# Designing a minibinder against a helix-turn-helix protein

The target is a helix-turn-helix domain-containing protein from Eubacteriales.

Target sequence: MQNKTEIMAQIVALLSQLIDNGAEPPKAMPPEHSAEPVEMLTIKECSEAVSGLSEHTVRQLVAQKKIPYIRTGQGKRGKILISKSALLDYMKGAA

Starting binder: DNEAHLLSARDQYIRSRLIRIAALVIELIPEFRREARNSPRKRRIAKRPVRYILRLLRRAHRRVSRRSRSRAIQNMFESIIDYSEDFLRQ

Predicted complex (target, then binder):
Amino acid sequence: MQNKTEIMAQIVALLSQLIDNGAEPPKAMPPEHSAEPVEMLTIKECSEAVSGLSEHTVRQLVAQKKIPYIRTGQGKRGKILISKSALLDYMKGAA
Amino acid sequence: DNEAHLLSARDQYIRSRLIRIAALVIELIPEFRREARNSPRKRRIAKRPVRYILRLLRRAHRRVSRRSRSRAIQNMFESIIDYSEDFLRQ
């Protein structure tokens, strides 16, 4: 797990890219080639990514705060996005 | 996924960066909340970097909104901002 200083630096760098580049991709063609790409999934995508995992179960994990998530948009109607890596780590470590 | 492709060269770039930002914010805020659980001093210390992140989020949101009308991107900005603001209200 990264420390808070490293996490902060990464957030600032990513936000600065959006601010400085004016939301345009750089010409340098950086494919996403990070060793562990960050991917956020909807609840339905979680159930599709893990065999035997229902949408109901994913909603329970979110309600119980067992996996990290974020809501898109305001209020209760926003979609829930879940880190794919956190979901997979939970599935490995939880029985 | 033709329609996402036609609008998405810029939107895909923005979305991929927002996904990474969201994952990092989701990692960061709970750590601050845990450490500040019984310490008003640590909570005050943690609020400064969170306010800084919020300032950058709002600035990036403004810049991106000039270039993208994607509802998904707007929802992602709003969600990350709301998540960070919720920490500051405590």
């Amino acid at each position: 797990m990264q420390n808070k200083t490293e996490i902060m630096a990464q957030i600032v760098a990513l936000l600065s890219q959006l601010i400085d580049n004016g939301a345009e991709p750089p010409k340098a063609m950086p494919p996403e080639h990070s060793a562990e790409p960050v991917e956020m999934l909807t609840i339905k995508e979680c159930s599709e990514a893990v065999s035997g995992l229902s949408e109901h179960t994913v909603r329970q994990l979110v309600a119980q705060k067992k996996i990290p998530y974020i809501r898109t948009g305001q209020g209760k109607r926003g979609k829930i996005l879940i880190s794919k890596s956190a979901l997979l780590d939970y599935m490995k470590g939880a029985a | 996924d033709n329609e996402a492709h036609l609008l998405s060269a810029r939107d895909q770039y923005i979305r991929s960066r927002l996904i990474r930002i969201a994952a990092l914010v989701i990692e960061l805020i709970p750590e601050f909340r845990r450490e500040a659980r019984n310490s008003p001093r640590k909570r005050r210390i943690a609020k400064r970097p969170v306010r800084y992140i919020l300032r950058l989020l709002r600035r990036a949101h403004r810049r991106v909104s000039r270039r993208s009308r994607s509802r998904a991107i707007q929802n992602m900005f709003e969600s990350i901002i709301d998540y960070s603001e919720d920490f500051l209200r405590q």

All structures and outcomes here are computed predictions rather than measurements, and real binding may differ.

## Binder helices 1 and 3

Problem: With I19L+E78D, would the binder hold the target more firmly?

Solution: No, the predicted hold is about as firm as before. Leucine at binder position 19 rests against target M40, as isoleucine does, and neither acid at 78 makes a lasting contact. The starting design remains the reference, the best design so far.

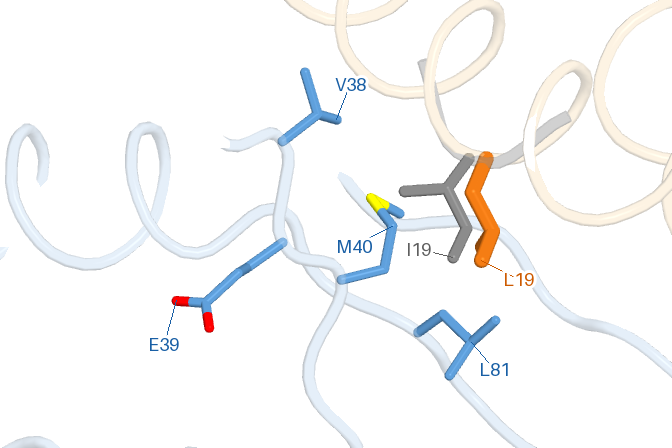
I19L near target M40 and L81, with the old side chain gray, the new one orange and target residues blue. Each close-up shows one of several predicted models, with close polar atoms joined by dashes; a bond that most other predictions lack is treated as absent in the text.

Problem: Is R10L+S16R+S79F worth synthesizing for tighter binding?

Solution: Probably not; modelled binding looks unchanged. Binder L10 settles against target A23, while R16 finds no stable partner. Binder F79 keeps target I70 but gives up serine's hydrogen bond to the backbone of target R71. Gain and loss may cancel, and the reference stays.

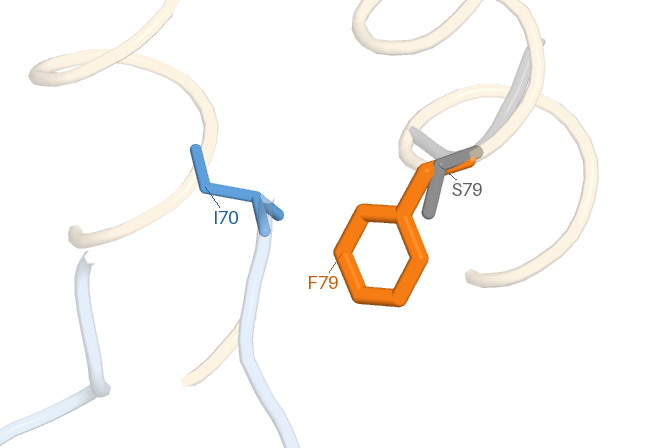
S79F beside target I70, with the old binder overlaid on the new pose.

Problem: Is the effect of I14V+P30V on affinity positive, negative or null?

Solution: Positive, as predicted, and this candidate becomes the reference. The smaller side chain at binder position 14 shifts from target L18 to A23. Position 30 has no lasting contact either way, but removing a proline may steady helix 1. Elsewhere, binder R34 gains a salt bridge to target D89, and binder E3 reaches target G73 and Q74. Neither mutation can be credited alone.

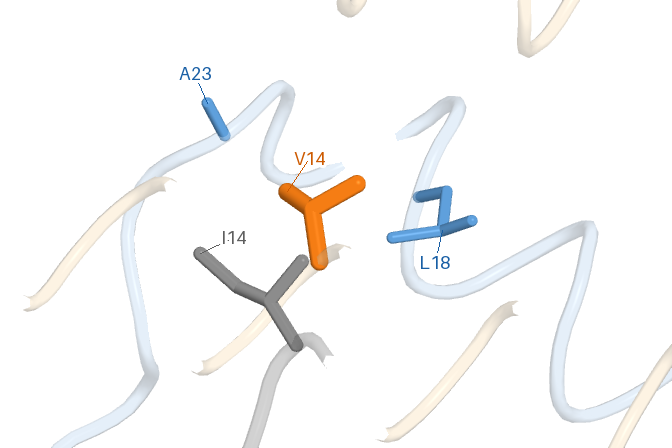
I14V with target L18 and A23.

## Along the target's N-terminal helix

Problem: Does L56E+R59F disrupt association with the target?

Solution: No, computed association is unaffected, and the reference stays. Binder L56 lies against target V12, L15 and I19, whereas glutamate only grazes the last two. Binder F59 keeps arginine's contact with target I19, and binder A60 joins it, perhaps compensating.

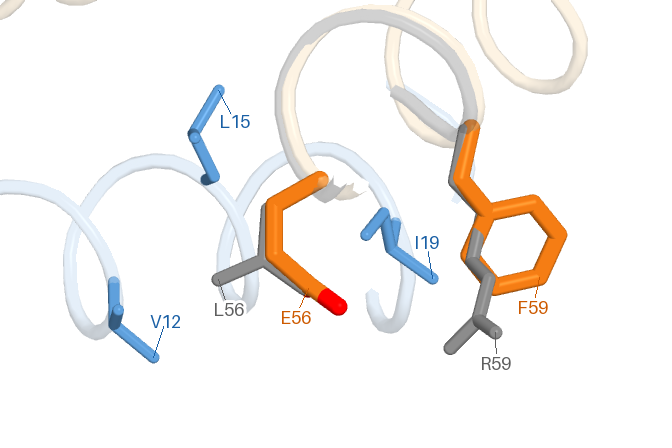
L56E+R59F facing target V12, L15 and I19.

Problem: How should E35I+L56F+S79N rank against the reference?

Solution: Below it in predicted binding, so it is dropped. Binder I35 still touches target K4 but cannot form glutamate's salt bridge. Binder F56 loses target I19, while N79 preserves serine's contacts. The missing charge pair or the bulky ring could be responsible.

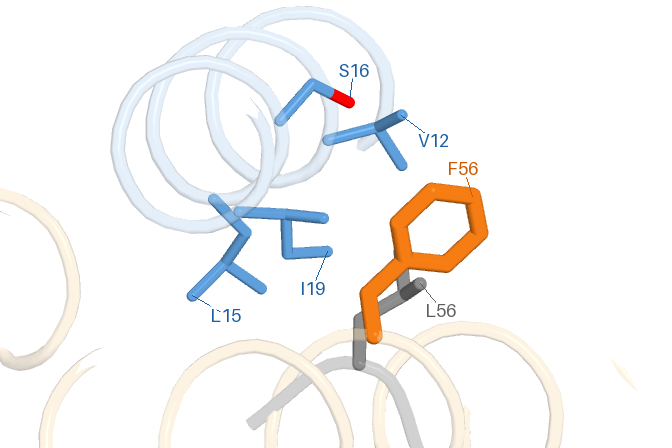
L56F among target V12, L15, S16 and I19.

Problem: Would L24I+E35D give the binder a firmer hold?

Solution: No, a similar hold is expected, and the reference stands. Binder I24 retains target I11 but lets go of I7 and Q10. Binder D35 still pairs with target K4, suggesting that a shorter acid suffices.

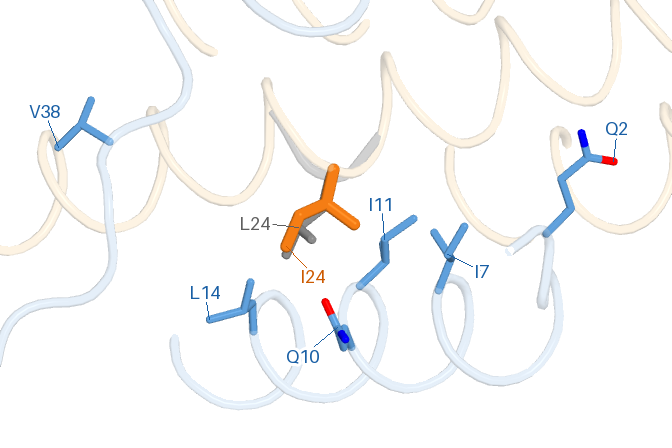
L24I near target I7, Q10 and I11.

Problem: If tighter binding is the goal, is R10Q+L28E+I80L worth making?

Solution: Probably not; predicted binding is similar, so it is set aside. Binder Q10 keeps target A23, and binder L80 sits more fully on target I70. Binder E28 loses target I11 but retains K4 and I7; the nearby lysine may help accommodate its charge.

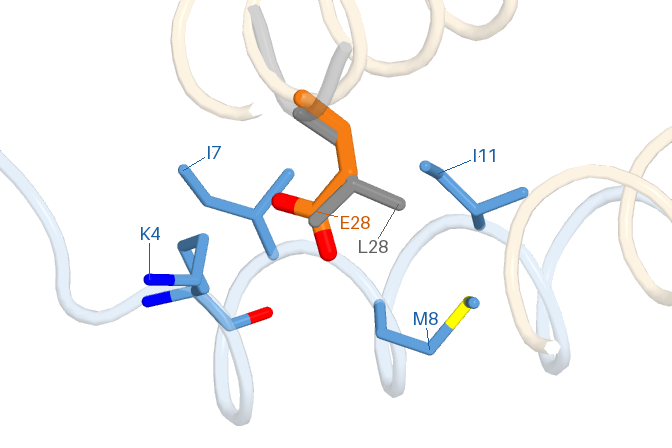
L28E beside target K4, I7, M8 and I11.

Problem: Does R17Y+I21V+R59K have a positive, negative or null effect on affinity?

Solution: Null in the prediction, leaving the reference in place. Binder Y17 keeps target L18, adds L14 and hydrogen-bonds to Q17. Binder V21 and K59 preserve their predecessors' partners, while binder L28 loses target I11. Added contacts need not make a better design.

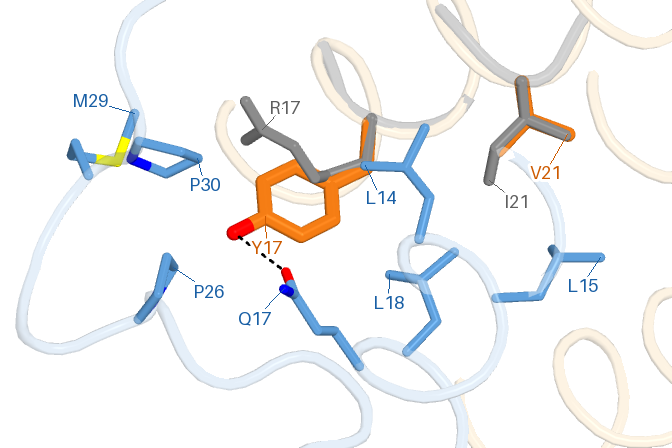
R17Y+I21V against target L14, L15, Q17 and L18.

## Binder helix 2 and its neighbours

Problem: Does V64T+R71K disrupt the association?

Solution: No, modelled association is unaffected, and the reference stays. The more polar binder T64 leaves target A23, and binder K71 merely brushes target Q74, where arginine rests. Both contacts appear dispensable, although a new hydrogen bond from binder R67 to the backbone of target G22 may compensate.

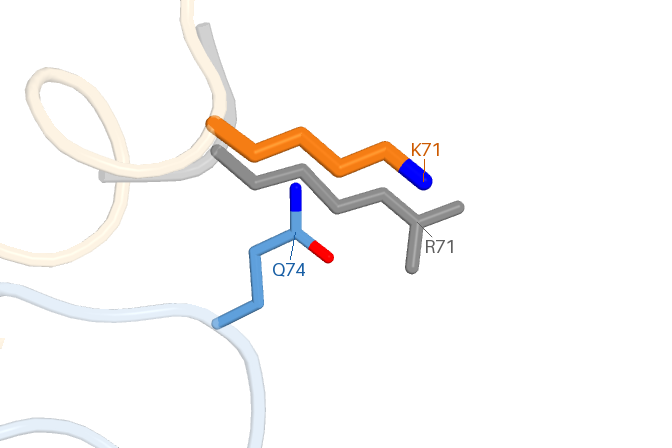
R71K next to target Q74.

Problem: Where does N2R+E31D+L56Q rank against the reference?

Solution: Level with it in predicted binding, so it is not kept. Binder position 2 remains without a partner, and the shorter D31 only skims target K4. Binder Q56 retains just target L15, again suggesting that this position tolerates a polar side chain.

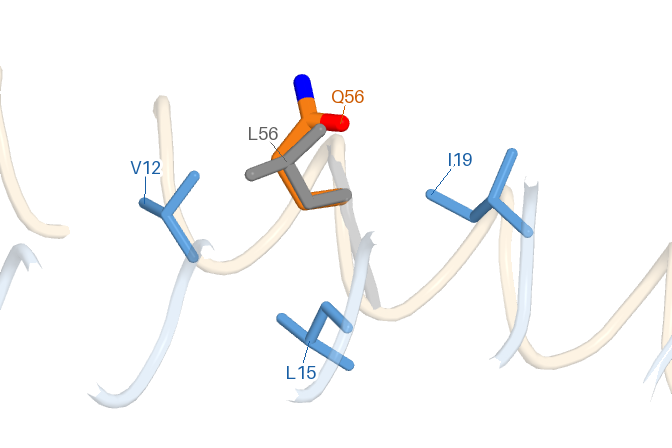
L56Q facing target V12, L15 and I19.

Problem: Would a binder carrying L24S+R63K hold on more firmly?

Solution: No, its computed hold is about the same, and the reference stands. The small binder S24 reaches only target I11. Binder K63 still touches target I19 but lacks arginine's hydrogen bond to its backbone. Neither the bulk nor the bond seems essential.

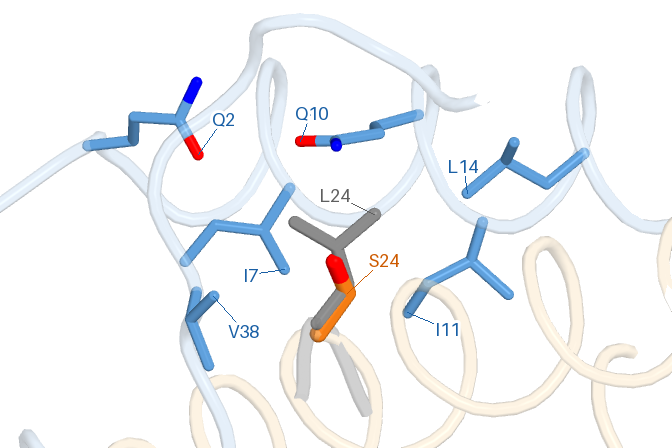
L24S near target I7, Q10 and I11.

## Binder helix 3 and the target loop around G73

Problem: Is E31Q+N75D worth synthesizing for tighter binding?

Solution: Yes, likely so: predicted binding improves, making this the reference. Binder Q31 stays against target K4 and adds a hydrogen bond to the backbone of target Q2, plausibly because an amide can donate one where a carboxylate cannot. Binder D75 loses asparagine's bonds to the backbone of target G73 and G75. The gain at 31 may outweigh that loss, but neither mutation is tested alone.

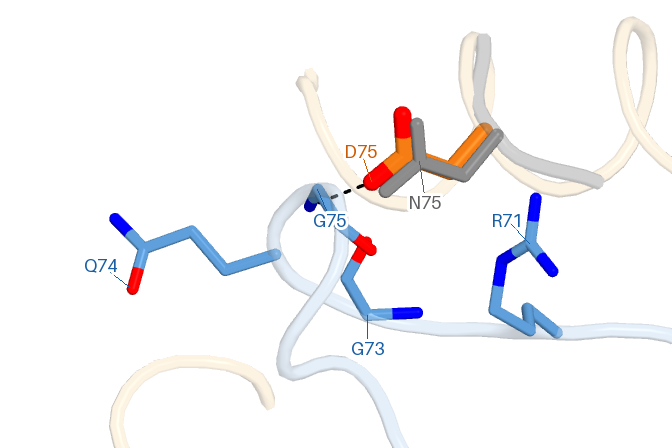
N75D beside target R71, G73, Q74 and G75.

Problem: Is V25L+A72S+D75Y positive, negative or null for affinity?

Solution: Positive by prediction, and all three mutations carry forward. Binder Y75 lies along target T72, G73 and Q74, a loop that aspartate hardly reaches. The hydroxyl of binder S72 adds a hydrogen bond to the backbone of target T72, and binder L25 keeps target I11. Elsewhere, binder Y52 and I80 pick up target V12 and I70, respectively. Fuller coverage of the loop is a plausible explanation.

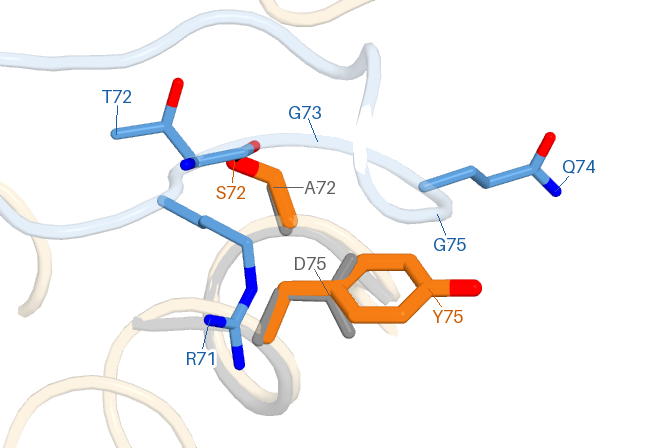
A72S+D75Y along target R71 through G75.

Problem: Does Y52R+M76L disrupt association with the target?

Solution: Yes, association is predicted to weaken, so the candidate is dropped. Binder R52 scarcely reaches target V12, where tyrosine rests, while binder L76 keeps target T72. Binder R17 loses its bond to target Q17, and binder I80 leaves target I70. A charge beside a nonpolar surface, or a branched replacement for flexible methionine, may fit poorly.

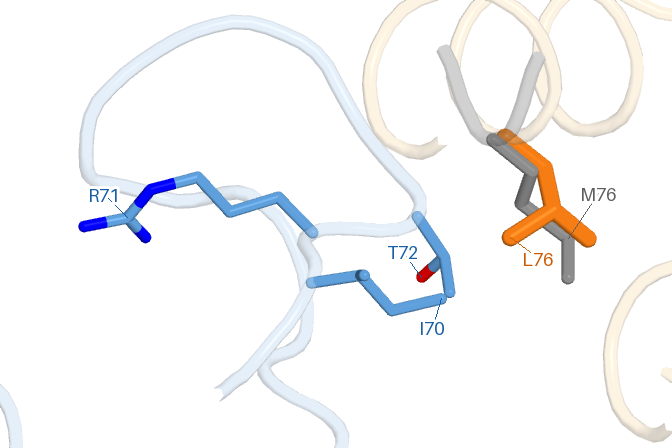
M76L with target I70, R71 and T72.

## The middle of binder helix 1

Problem: How does E27D+E35D+L57I rank against the reference?

Solution: Level in modelled binding, so the reference stays. Binder D27 loses target I7 but still hydrogen-bonds to target S85. Binder D35 and I57 keep target K4 and L15, respectively. Binder Y52 and I80 lose their contacts here too, so those losses alone probably do not explain the previous result.

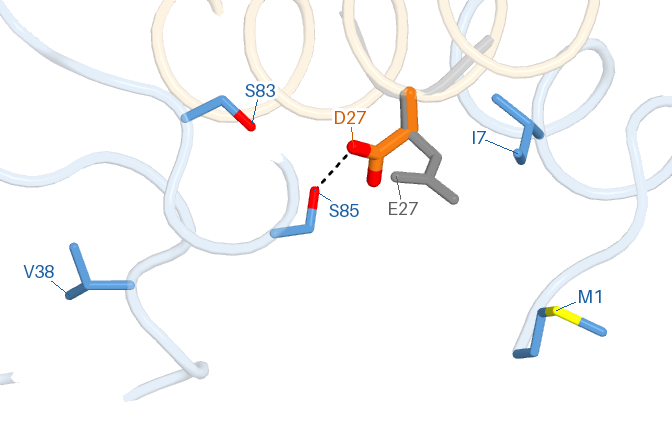
E27D near target I7, S83 and S85.

Problem: With R15K+R17A+A23S, would the binder hold the target more firmly?

Solution: No, a weaker hold is predicted, and the candidate is dropped. Binder A17 touches target L18 but cannot hydrogen-bond to Q17. Binder K15 loses a faint contact with target L81, while binder S23 stays on target E39 and M40. Binder V14, I26 and I80 also shed hydrophobic contacts. Since tyrosine is tolerated at 17, lost side-chain reach may matter, though the other mutations could contribute.

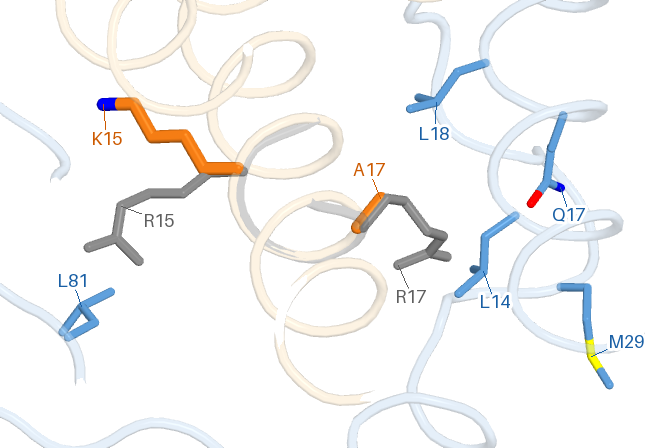
R15K+R17A with target L14, Q17, L18 and L81.

## What this target wants from a binder

The best design carries I14V+V25L+P30V+E31Q+A72S+N75Y and ranks far above the start in predicted binding, with a confidently modelled interface.

Final binder: DNEAHLLSARDQYVRSRLIRIAALLIELIVQFRREARNSPRKRRIAKRPVRYILRLLRRAHRRVSRRSRSRSIQYMFESIIDYSEDFLRQ

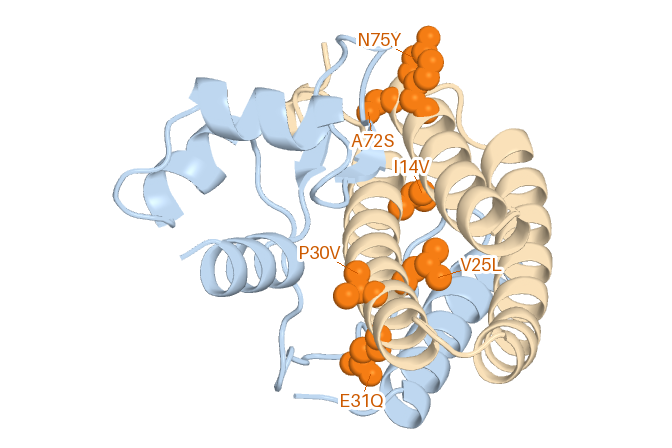
The final complex, with the target pale blue, the binder pale orange and side chains that differ from the start as orange spheres.

The predictions favor a largely hydrophobic face against the target's N-terminal helix, supplied by binder I21, L24, L25, L28, I53, L56 and L57. Binder I19, A22, I26 and I80 cover a second patch around target M40 and I70. Positions 24, 28 and 56 accept polar replacements in the combinations tried, without benefit.

Around this core, the favored design has valines at binder positions 14 and 30, an amide at 31 for the backbone of target Q2, an acid at 35 for target K4, and arginine at 34 for target D89. At the target's T72–Q74 loop, it offers a small hydroxyl side chain at 72 and an aromatic ring at 75.

The predictions argue against restoring binder P30, removing the charge at 35, enlarging 56, trimming 17 to alanine, or pairing arginine at 52 with leucine at 76. Each lesson comes from combined mutations, so the role of any single position remains an inference.